# Side-chain swaps in a minibinder against an ACT domain-containing protein

A tyrosine on a loop was the most distinctive residue of the site on the target, an ACT domain-containing protein. Around it lay several strands and a short hydrophobic stretch of helix. All structures were computed, and every statement about binding came from a prediction of the interface, not from measurement.

Target sequence: MQFELRPLEGRFVVERAKSPADVDQDTWLALVRAPEGLTVIRRATPTDPDATERWSALYGGDTPHALDLPGVLARLLTPLAEAGVPVFVASTYDADVILVPEAQLTAAGQALGEAGVTVTSPAQESGTPPDATACGRPAPDAPPW

Starting 71-residue binder: SLPRRRRIPPRAFVLPDGTIRLISSIYEPRSLDEAFELIEELERRYPRAEYHVVRIGGNIYLSVVFYIPRR

Predicted starting complex, target first:
Amino acid sequence: MQFELRPLEGRFVVERAKSPADVDQDTWLALVRAPEGLTVIRRATPTDPDATERWSALYGGDTPHALDLPGVLARLLTPLAEAGVPVFVASTYDADVILVPEAQLTAAGQALGEAGVTVTSPAQESGTPPDATACGRPAPDAPPW
Amino acid sequence: SLPRRRRIPPRAFVLPDGTIRLISSIYEPRSLDEAFELIEELERRYPRAEYHVVRIGGNIYLSVVFYIPRR
């Protein structure tokens, strides 16, 4: 059975927040509240330093059978672990959001593809160079997701 | 008012390192503030849990997640 992951639009950063008040209401995608702290996954902005790791978010919710199949998440994560790709995972009702480093997205897509999971990719993974002038522009009013 | 609690069965997933990830409840808070109010209440009952909040398609989901190590 073919399983697809759709990249969510935008580039993401992972950071620690001291409190809920520090979470940017306009850019957050996911939060993990754990006993040791609050982790925020949010869309990157032009003011974020270039050195801060960027992540791509992959969503499986377009496949109608995802959550009721045992072991679906493990089938996604095992090829990524074997390829040495770090991940963050957050759940919705119907699917998971899986974050991989942007710099490793091609390797992640290859590892997933070898396991029968298709990532529907932006043109950059087909060899199109990034637009050098895209930096610094604000996003449109609509949410990135 | 309390956010809606979705009735779903608990789900358990075995991660690549053998850890079991258990999702025991999913809620649909209407805002991030409501999600944190609910988390504060739930943390008193489940202090070792993680709380995952995700925004997709304008909907907010809060999951109560446990990680259980395997032997």
């Amino acid at each position: 059975m073919q399983f697809e992951l759709r990249p969510l639009e935008g580039r993401f950063v992972v950071e620690r927040a001291k409190s809920p008040a520090d979470v940017d209401q306009d850019t957050w995608l996911a939060l993990v509240r754990a006993p040791e702290g609050l982790t925020v996954i949010r869309r990157a902005t032009p003011t974020d330093p270039d050195a801060t790791e960027r992540w791509s978010a992959l969503y499986g919710g377009d496949t109608p059978h995802a959550l009721d199949l045992p072991g679906v998440l493990a089938r996604l994560l095992t090829p990524l672990a074997e390829a040495g790709v770090p991940v963050f995972v957050a759940s919705t009702y119907d699917a998971d959001v899986i974050l991989v480093p942007e710099a490793q997205l091609t390797a992640a897509g290859q590892a997933l593809g070898e396991a029968g999971v298709t990532v529907t990719s932006p043109a950059q993974e087909s060899g199109t160079p990034p637009d050098a002038t895209a930096c610094g522009r604000p996003a449109p009013d609509a949410p990135p997701w | 008012s309390l956010p809606r609690r979705r009735r779903i069965p608990p789900r358990a997933f075995v991660l690549p390192d053998g850890t079991i990830r258990l999702i025991s409840s999913i809620y649909e808070p209407r805002s991030l503030d409501e999600a944190f109010e609910l988390i504060e209440e739930l943390e008193r009952r489940y202090p070792r849990a993680e709380y995952h909040v995700v925004r997709i398609g304008g909907n907010i989901y809060l999951s109560v997640v446990f990680y259980i190590p395997r032997r």

Each step made one or two swaps in the baseline, the best binder up to that point.

## The tyrosine loop and its neighbours

With Ile8→Leu, the binder was predicted to bind about as avidly as before. Both isomers packed against the target's Tyr93 from a binder loop, so branching seemed to matter little. Ile8 stayed.

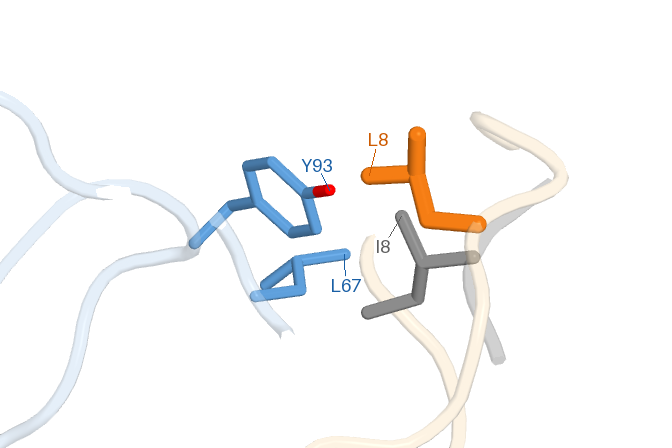
Ile8→Leu near target Leu67 and Tyr93, with the old side chain gray, the new one orange and target residues blue. Here and below, any dashes link polar atoms that lie close in one sampled model; the discussion ignores those that don't recur across predictions.

Once Ile26→Glu was introduced, the binder became a tighter one in the model. Isoleucine, on the binder's second strand, had only packed against target Tyr93. Glutamate kept that contact and hydrogen-bonded to the tyrosine's backbone. Binder Pro9 and Arg11 also gained hydrogen bonds to Tyr93, and Arg6 exchanged its packing there for a salt bridge with target Asp94. This polar network probably outweighed the packing lost, and the design became the baseline.

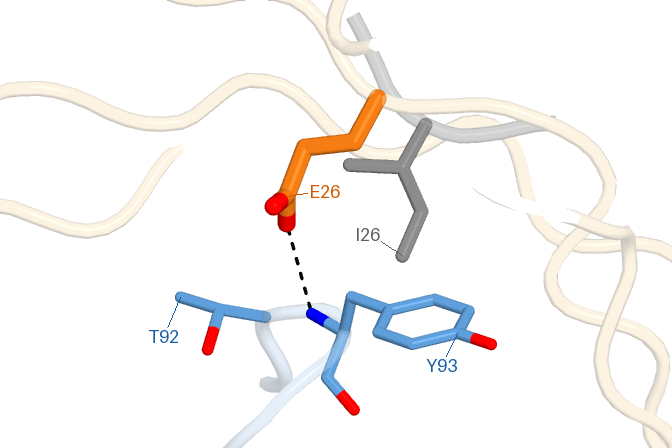
Ile26→Glu beside target Thr92 and Tyr93.

Through Arg11→Tyr + Glu43→Asp, predicted affinity fell, and the pair was dropped. On the binder's helix, Asp43 preserved the salt bridge to target Arg33. On its first strand, Tyr11 still lay against target Tyr93 but lost arginine's hydrogen bond to that backbone, and binder Pro9 lost its bond too. The thinner network was a plausible cause, although neither swap was tested alone.

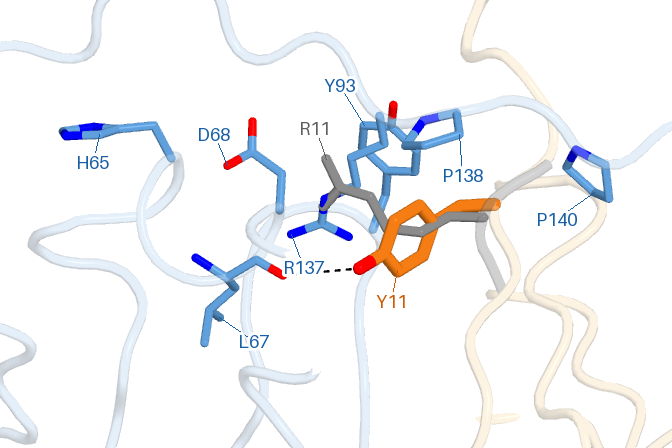
Arg11→Tyr with target residues including Leu67, Asp68 and Tyr93.

Under Asp17→Thr + Arg21→Ile, modelled binding was worse. Binder loop position 17 had no steady contact in either form. Arg21, on the second strand, had rested against target Leu73 and hydrogen-bonded to Ser91, whereas the shorter, nonpolar isoleucine only grazed Leu73. Losing that reach was the likelier explanation, and neither swap was kept.

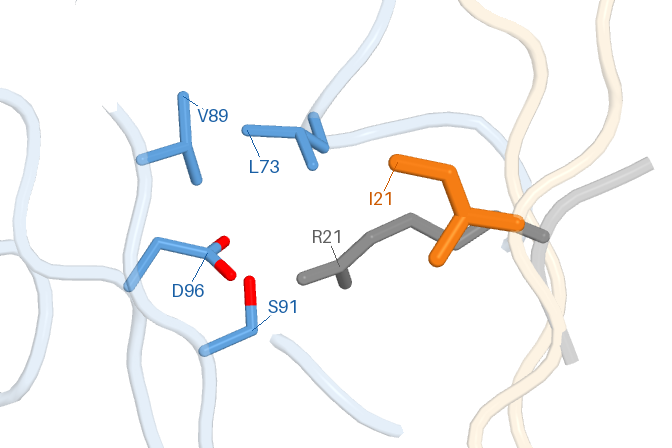
Arg21→Ile among target Leu73, Val89, Ser91 and Asp96.

## The paired strand and the rim

With Arg48→Glu, the binder was expected to bind much as before. Either side chain at this loop position merely brushed target Pro35, which may be why reversing the charge mattered so little. The baseline stood.

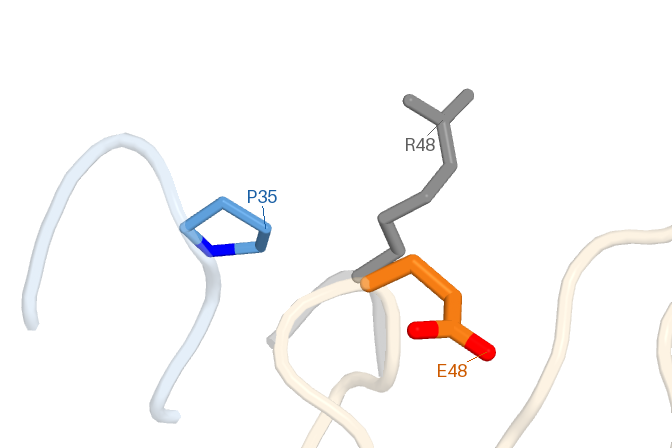
Arg48→Glu near target Pro35.

Once Asp33→Ala was made, the modelled binder was neither appreciably tighter nor weaker. The helix aspartate had made only a glancing contact with target Gln25, and alanine made no steady one. Asp33 was retained.

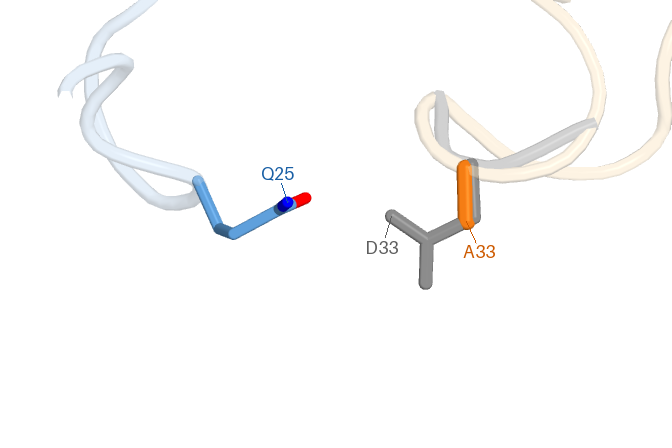
Asp33→Ala near target Gln25.

Through Arg55→Glu, computed affinity held roughly steady. Arginine, on the binder's third strand, had hydrogen-bonded to the backbone of target Gln25 and Trp28. Glutamate lost those bonds but kept the packing on Trp28 and the main-chain pairing with Leu29, suggesting that the arginine's bonds were dispensable. The swap was not adopted.

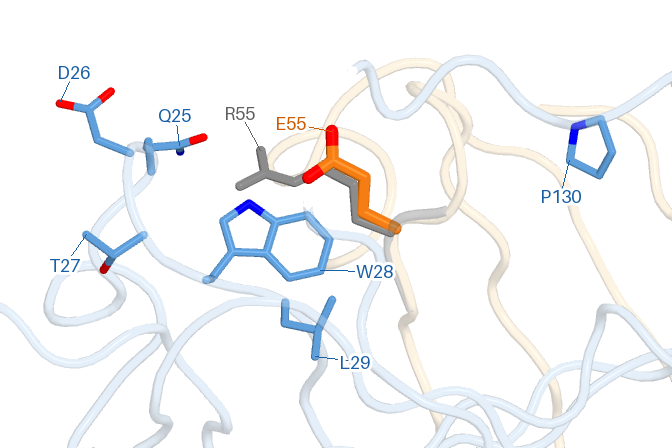
Arg55→Glu beside the target segment from Gln25 to Leu29.

Under Tyr67→Phe, predicted binding was essentially unaffected. Neither ring, on the binder's fourth strand, touched the target consistently, so the hydroxyl had no evident role in binding. Tyr67 remained.

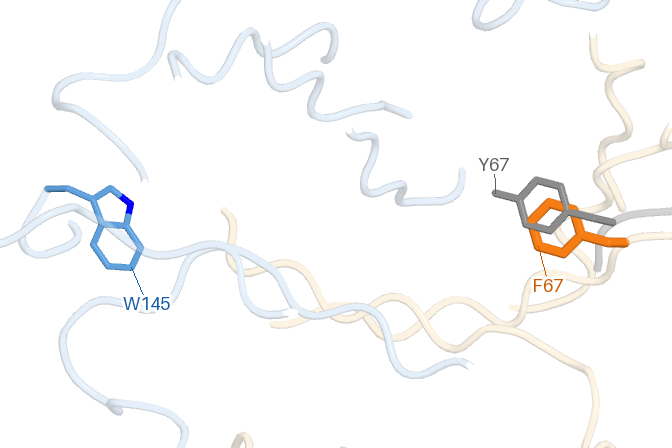
Tyr67→Phe with target Trp145.

With Ala49→Trp, the binder was predicted to bind less avidly, and the swap was rejected. Both residues only skimmed target Arg33, Ala34 and Pro35, so the contacts did not explain the loss. The bulky ring may have strained the binder loop leading into the third strand.

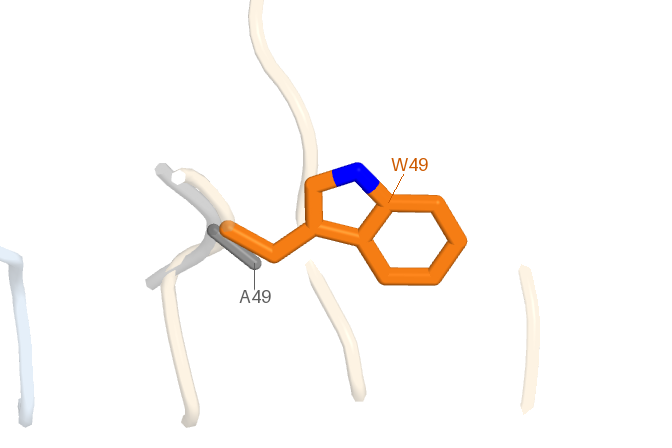
Ala49→Trp, with no target residue close enough to be drawn.

Once Gly58→Ser was introduced, the binder was computed to be about as tight as the baseline. This loop position made no lasting target contact with either residue, and glycine stayed.

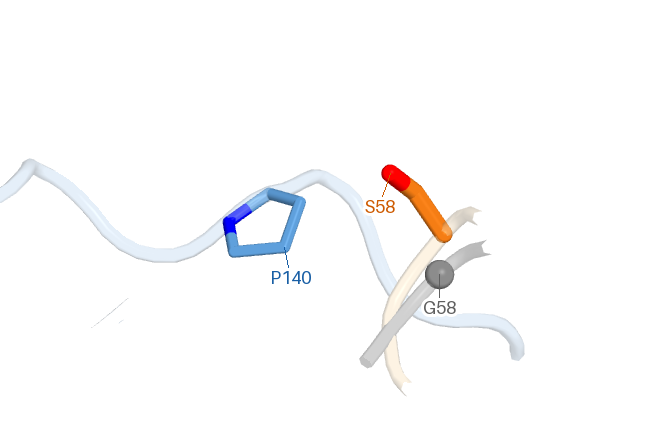
Gly58→Ser with target Pro140.

## The sheet face and its flanks

Through Leu15→Trp + Val54→Asn, modelled affinity fell. On the binder's first strand, Trp15 extended leucine's contact with target Leu73 to Leu77 and Val89. On the third, Val54 had packed against target Ala90, Ser91 and Thr92, but asparagine left these for Ala30. A polar amide may have suited this snug site poorly, though the tryptophan could also have been responsible. Both were discarded.

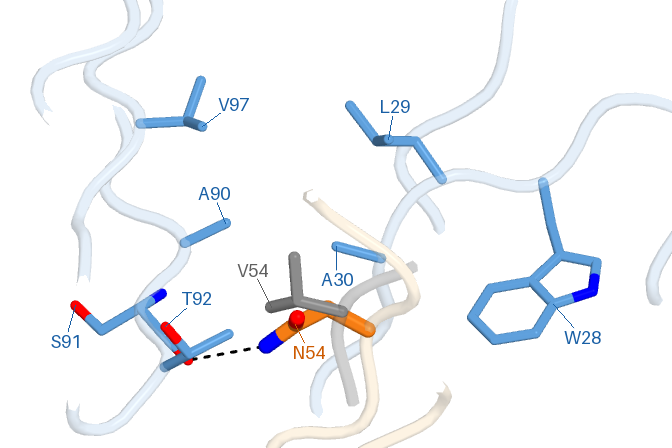
Val54→Asn among target residues including Ala30, Ala90, Ser91 and Thr92.

Under Leu32→Met + Val65→Ile, predicted binding was better, and the pair entered the baseline. From the binder's helix, Leu32 had packed against target Val23, Gln25, Trp28 and Leu31. The longer, flexible methionine kept these contacts and also reached Pro20. Ile65, on the fourth strand, just touched target Ser91, where valine had made no steady contact. Fuller coverage of the hydrophobic patch could explain the gain, but the two contributions were not separated.

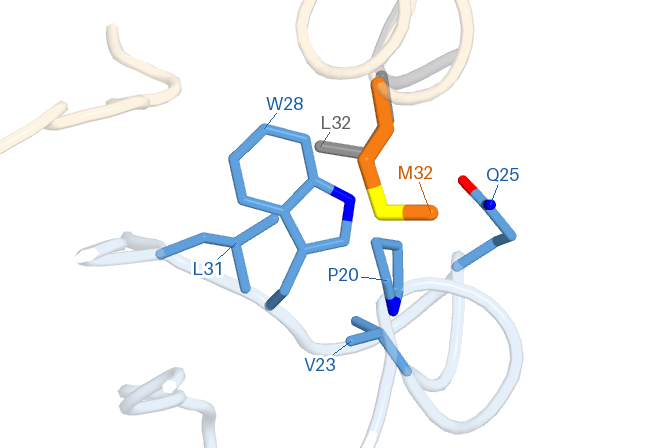
Leu32→Met against target Pro20, Val23, Gln25, Trp28 and Leu31.

With Tyr61→Leu, the binder was expected to hold the target about as well as before. Leucine on the fourth strand packed against target Thr92 as tyrosine had, so a ring appeared unnecessary. The baseline kept Tyr61.

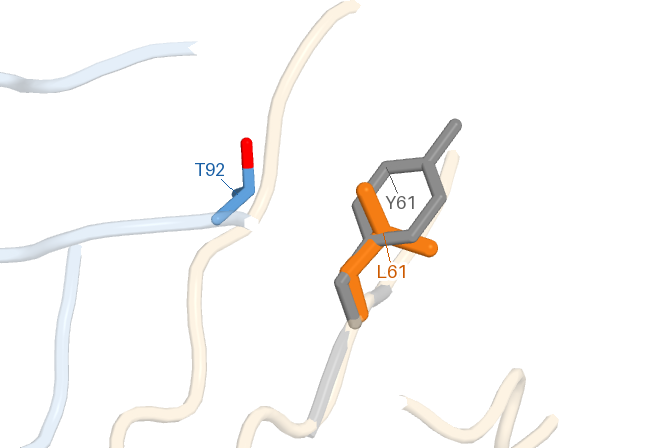
Tyr61→Leu beside target Thr92.

Once Ile8→Leu was tried again, on the updated baseline, the predicted binder was still neither clearly tighter nor weaker. Leucine reproduced the packing on target Tyr93 and was again left out.

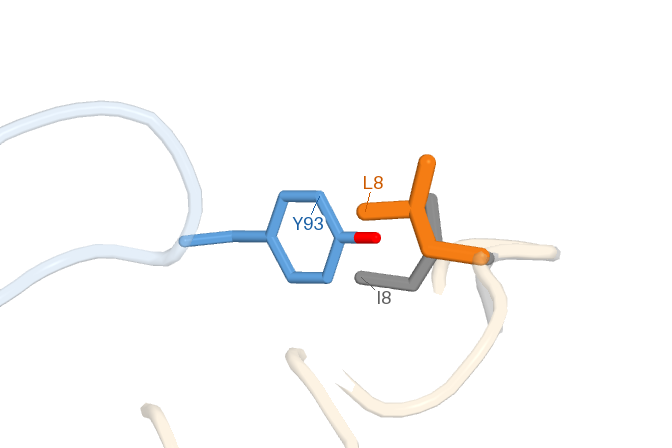
Ile8→Leu against target Tyr93.

Through Ala49→Leu + Val54→Tyr, computed affinity fell sharply. Leu49, like alanine, scarcely met the target. Tyr54 kept valine's contacts with target Ala90 and Thr92, added Ala30 and Ser91, and hydrogen-bonded to the Ser91 backbone. However, binder His52 lost its own bond to that backbone, while binder Arg21 and Tyr61 lost their packing on target Leu73 and Thr92, respectively. The ring may have crowded its neighbours, although enlarging position 49 had already been unfavorable once. The pair was rejected.

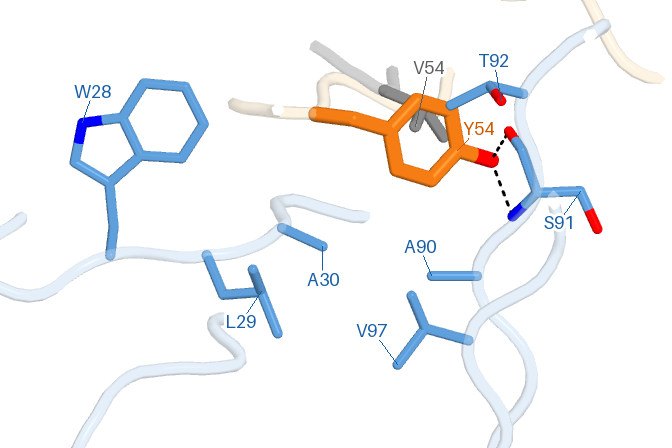
Val54→Tyr among target residues including Ala30, Ala90, Ser91 and Thr92.

Under Phe13→Gln, modelled binding was better. Phenylalanine, on the first strand, had packed against target Leu73. Glutamine preserved that contact and hydrogen-bonded to target Asp96. Binder Val14 also gained packing and a main-chain hydrogen bond with target Pro70, and binder Arg21 formed a salt bridge with Asp96. Glutamine probably suited this border between hydrophobic and charged surface, and it was carried forward.

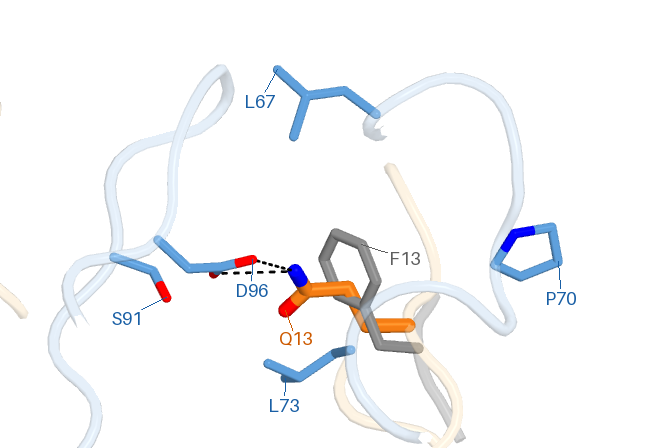
Phe13→Gln near target Leu67, Pro70, Leu73, Ser91 and Asp96.

With Val54→Glu + Tyr61→Asp, the binder was predicted to bind less avidly, and the baseline stood. Glu54 hydrogen-bonded to the backbone of target Ser91 but gave up valine's packing on Ala90. Asp61 added hydrogen bonds to target Thr92 and the Asp94 backbone, yet sat near Asp94's like charge. Binder Arg6 and Arg21 lost their salt bridges, although Arg11 gained one with target Asp96. Placing acids beside an acidic loop may have cost more than the new bonds returned.

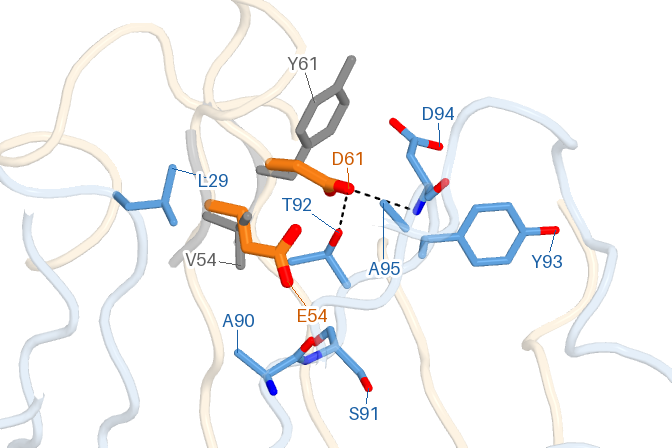
Val54→Glu + Tyr61→Asp near target Ala90, Ser91, Thr92 and Asp94.

## The whole interface

The best design carried Phe13→Gln + Ile26→Glu + Leu32→Met + Val65→Ile. It was predicted to bind far better than the starting binder, with a confidently modelled interface.

Final sequence: SLPRRRRIPPRAQVLPDGTIRLISSEYEPRSMDEAFELIEELERRYPRAEYHVVRIGGNIYLSVIFYIPRR

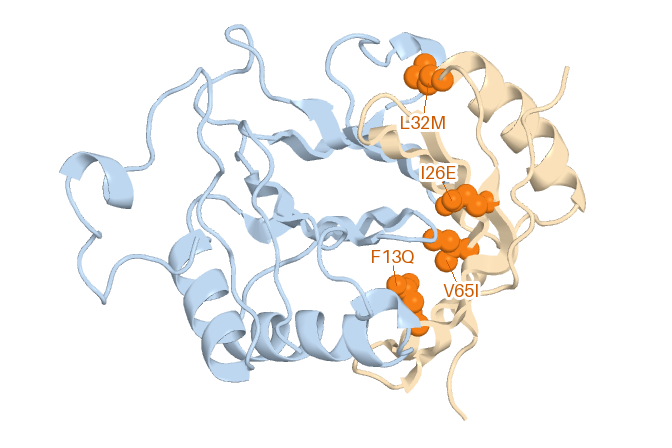
The final complex, with the target pale blue, the binder pale orange and side chains that differ from the start as orange spheres.

The predictions favored a binder whose third strand paired through Tyr51, Val53 and Arg55 with the backbone of target Arg33, Leu31 and Leu29. Beside it, hydrophobic helix residues Met32 and Phe36 covered the patch around target Pro20 and Leu31, and an acid at binder position 43 met target Arg33.

Around target Tyr93 and Leu73, the models preferred side chains that both packed and hydrogen-bonded. Binder Glu26 reached the Tyr93 backbone and Gln13 reached target Asp96, while binder Arg6 and Arg21 answered the charges of Asp94 and Asp96. Either isoleucine or leucine served at binder position 8, and tyrosine or leucine at 61.

Small residues appeared safest at binder positions 49 and 54. Every design that replaced Val54 with a polar, aromatic or acidic residue was predicted to be weaker, although each carried a second swap. With the same caveat, the predictions argued against removing Arg11 or Arg21, or placing an acid at binder position 61. The swaps tried at peripheral binder positions 33, 48, 58 and 67 made little difference.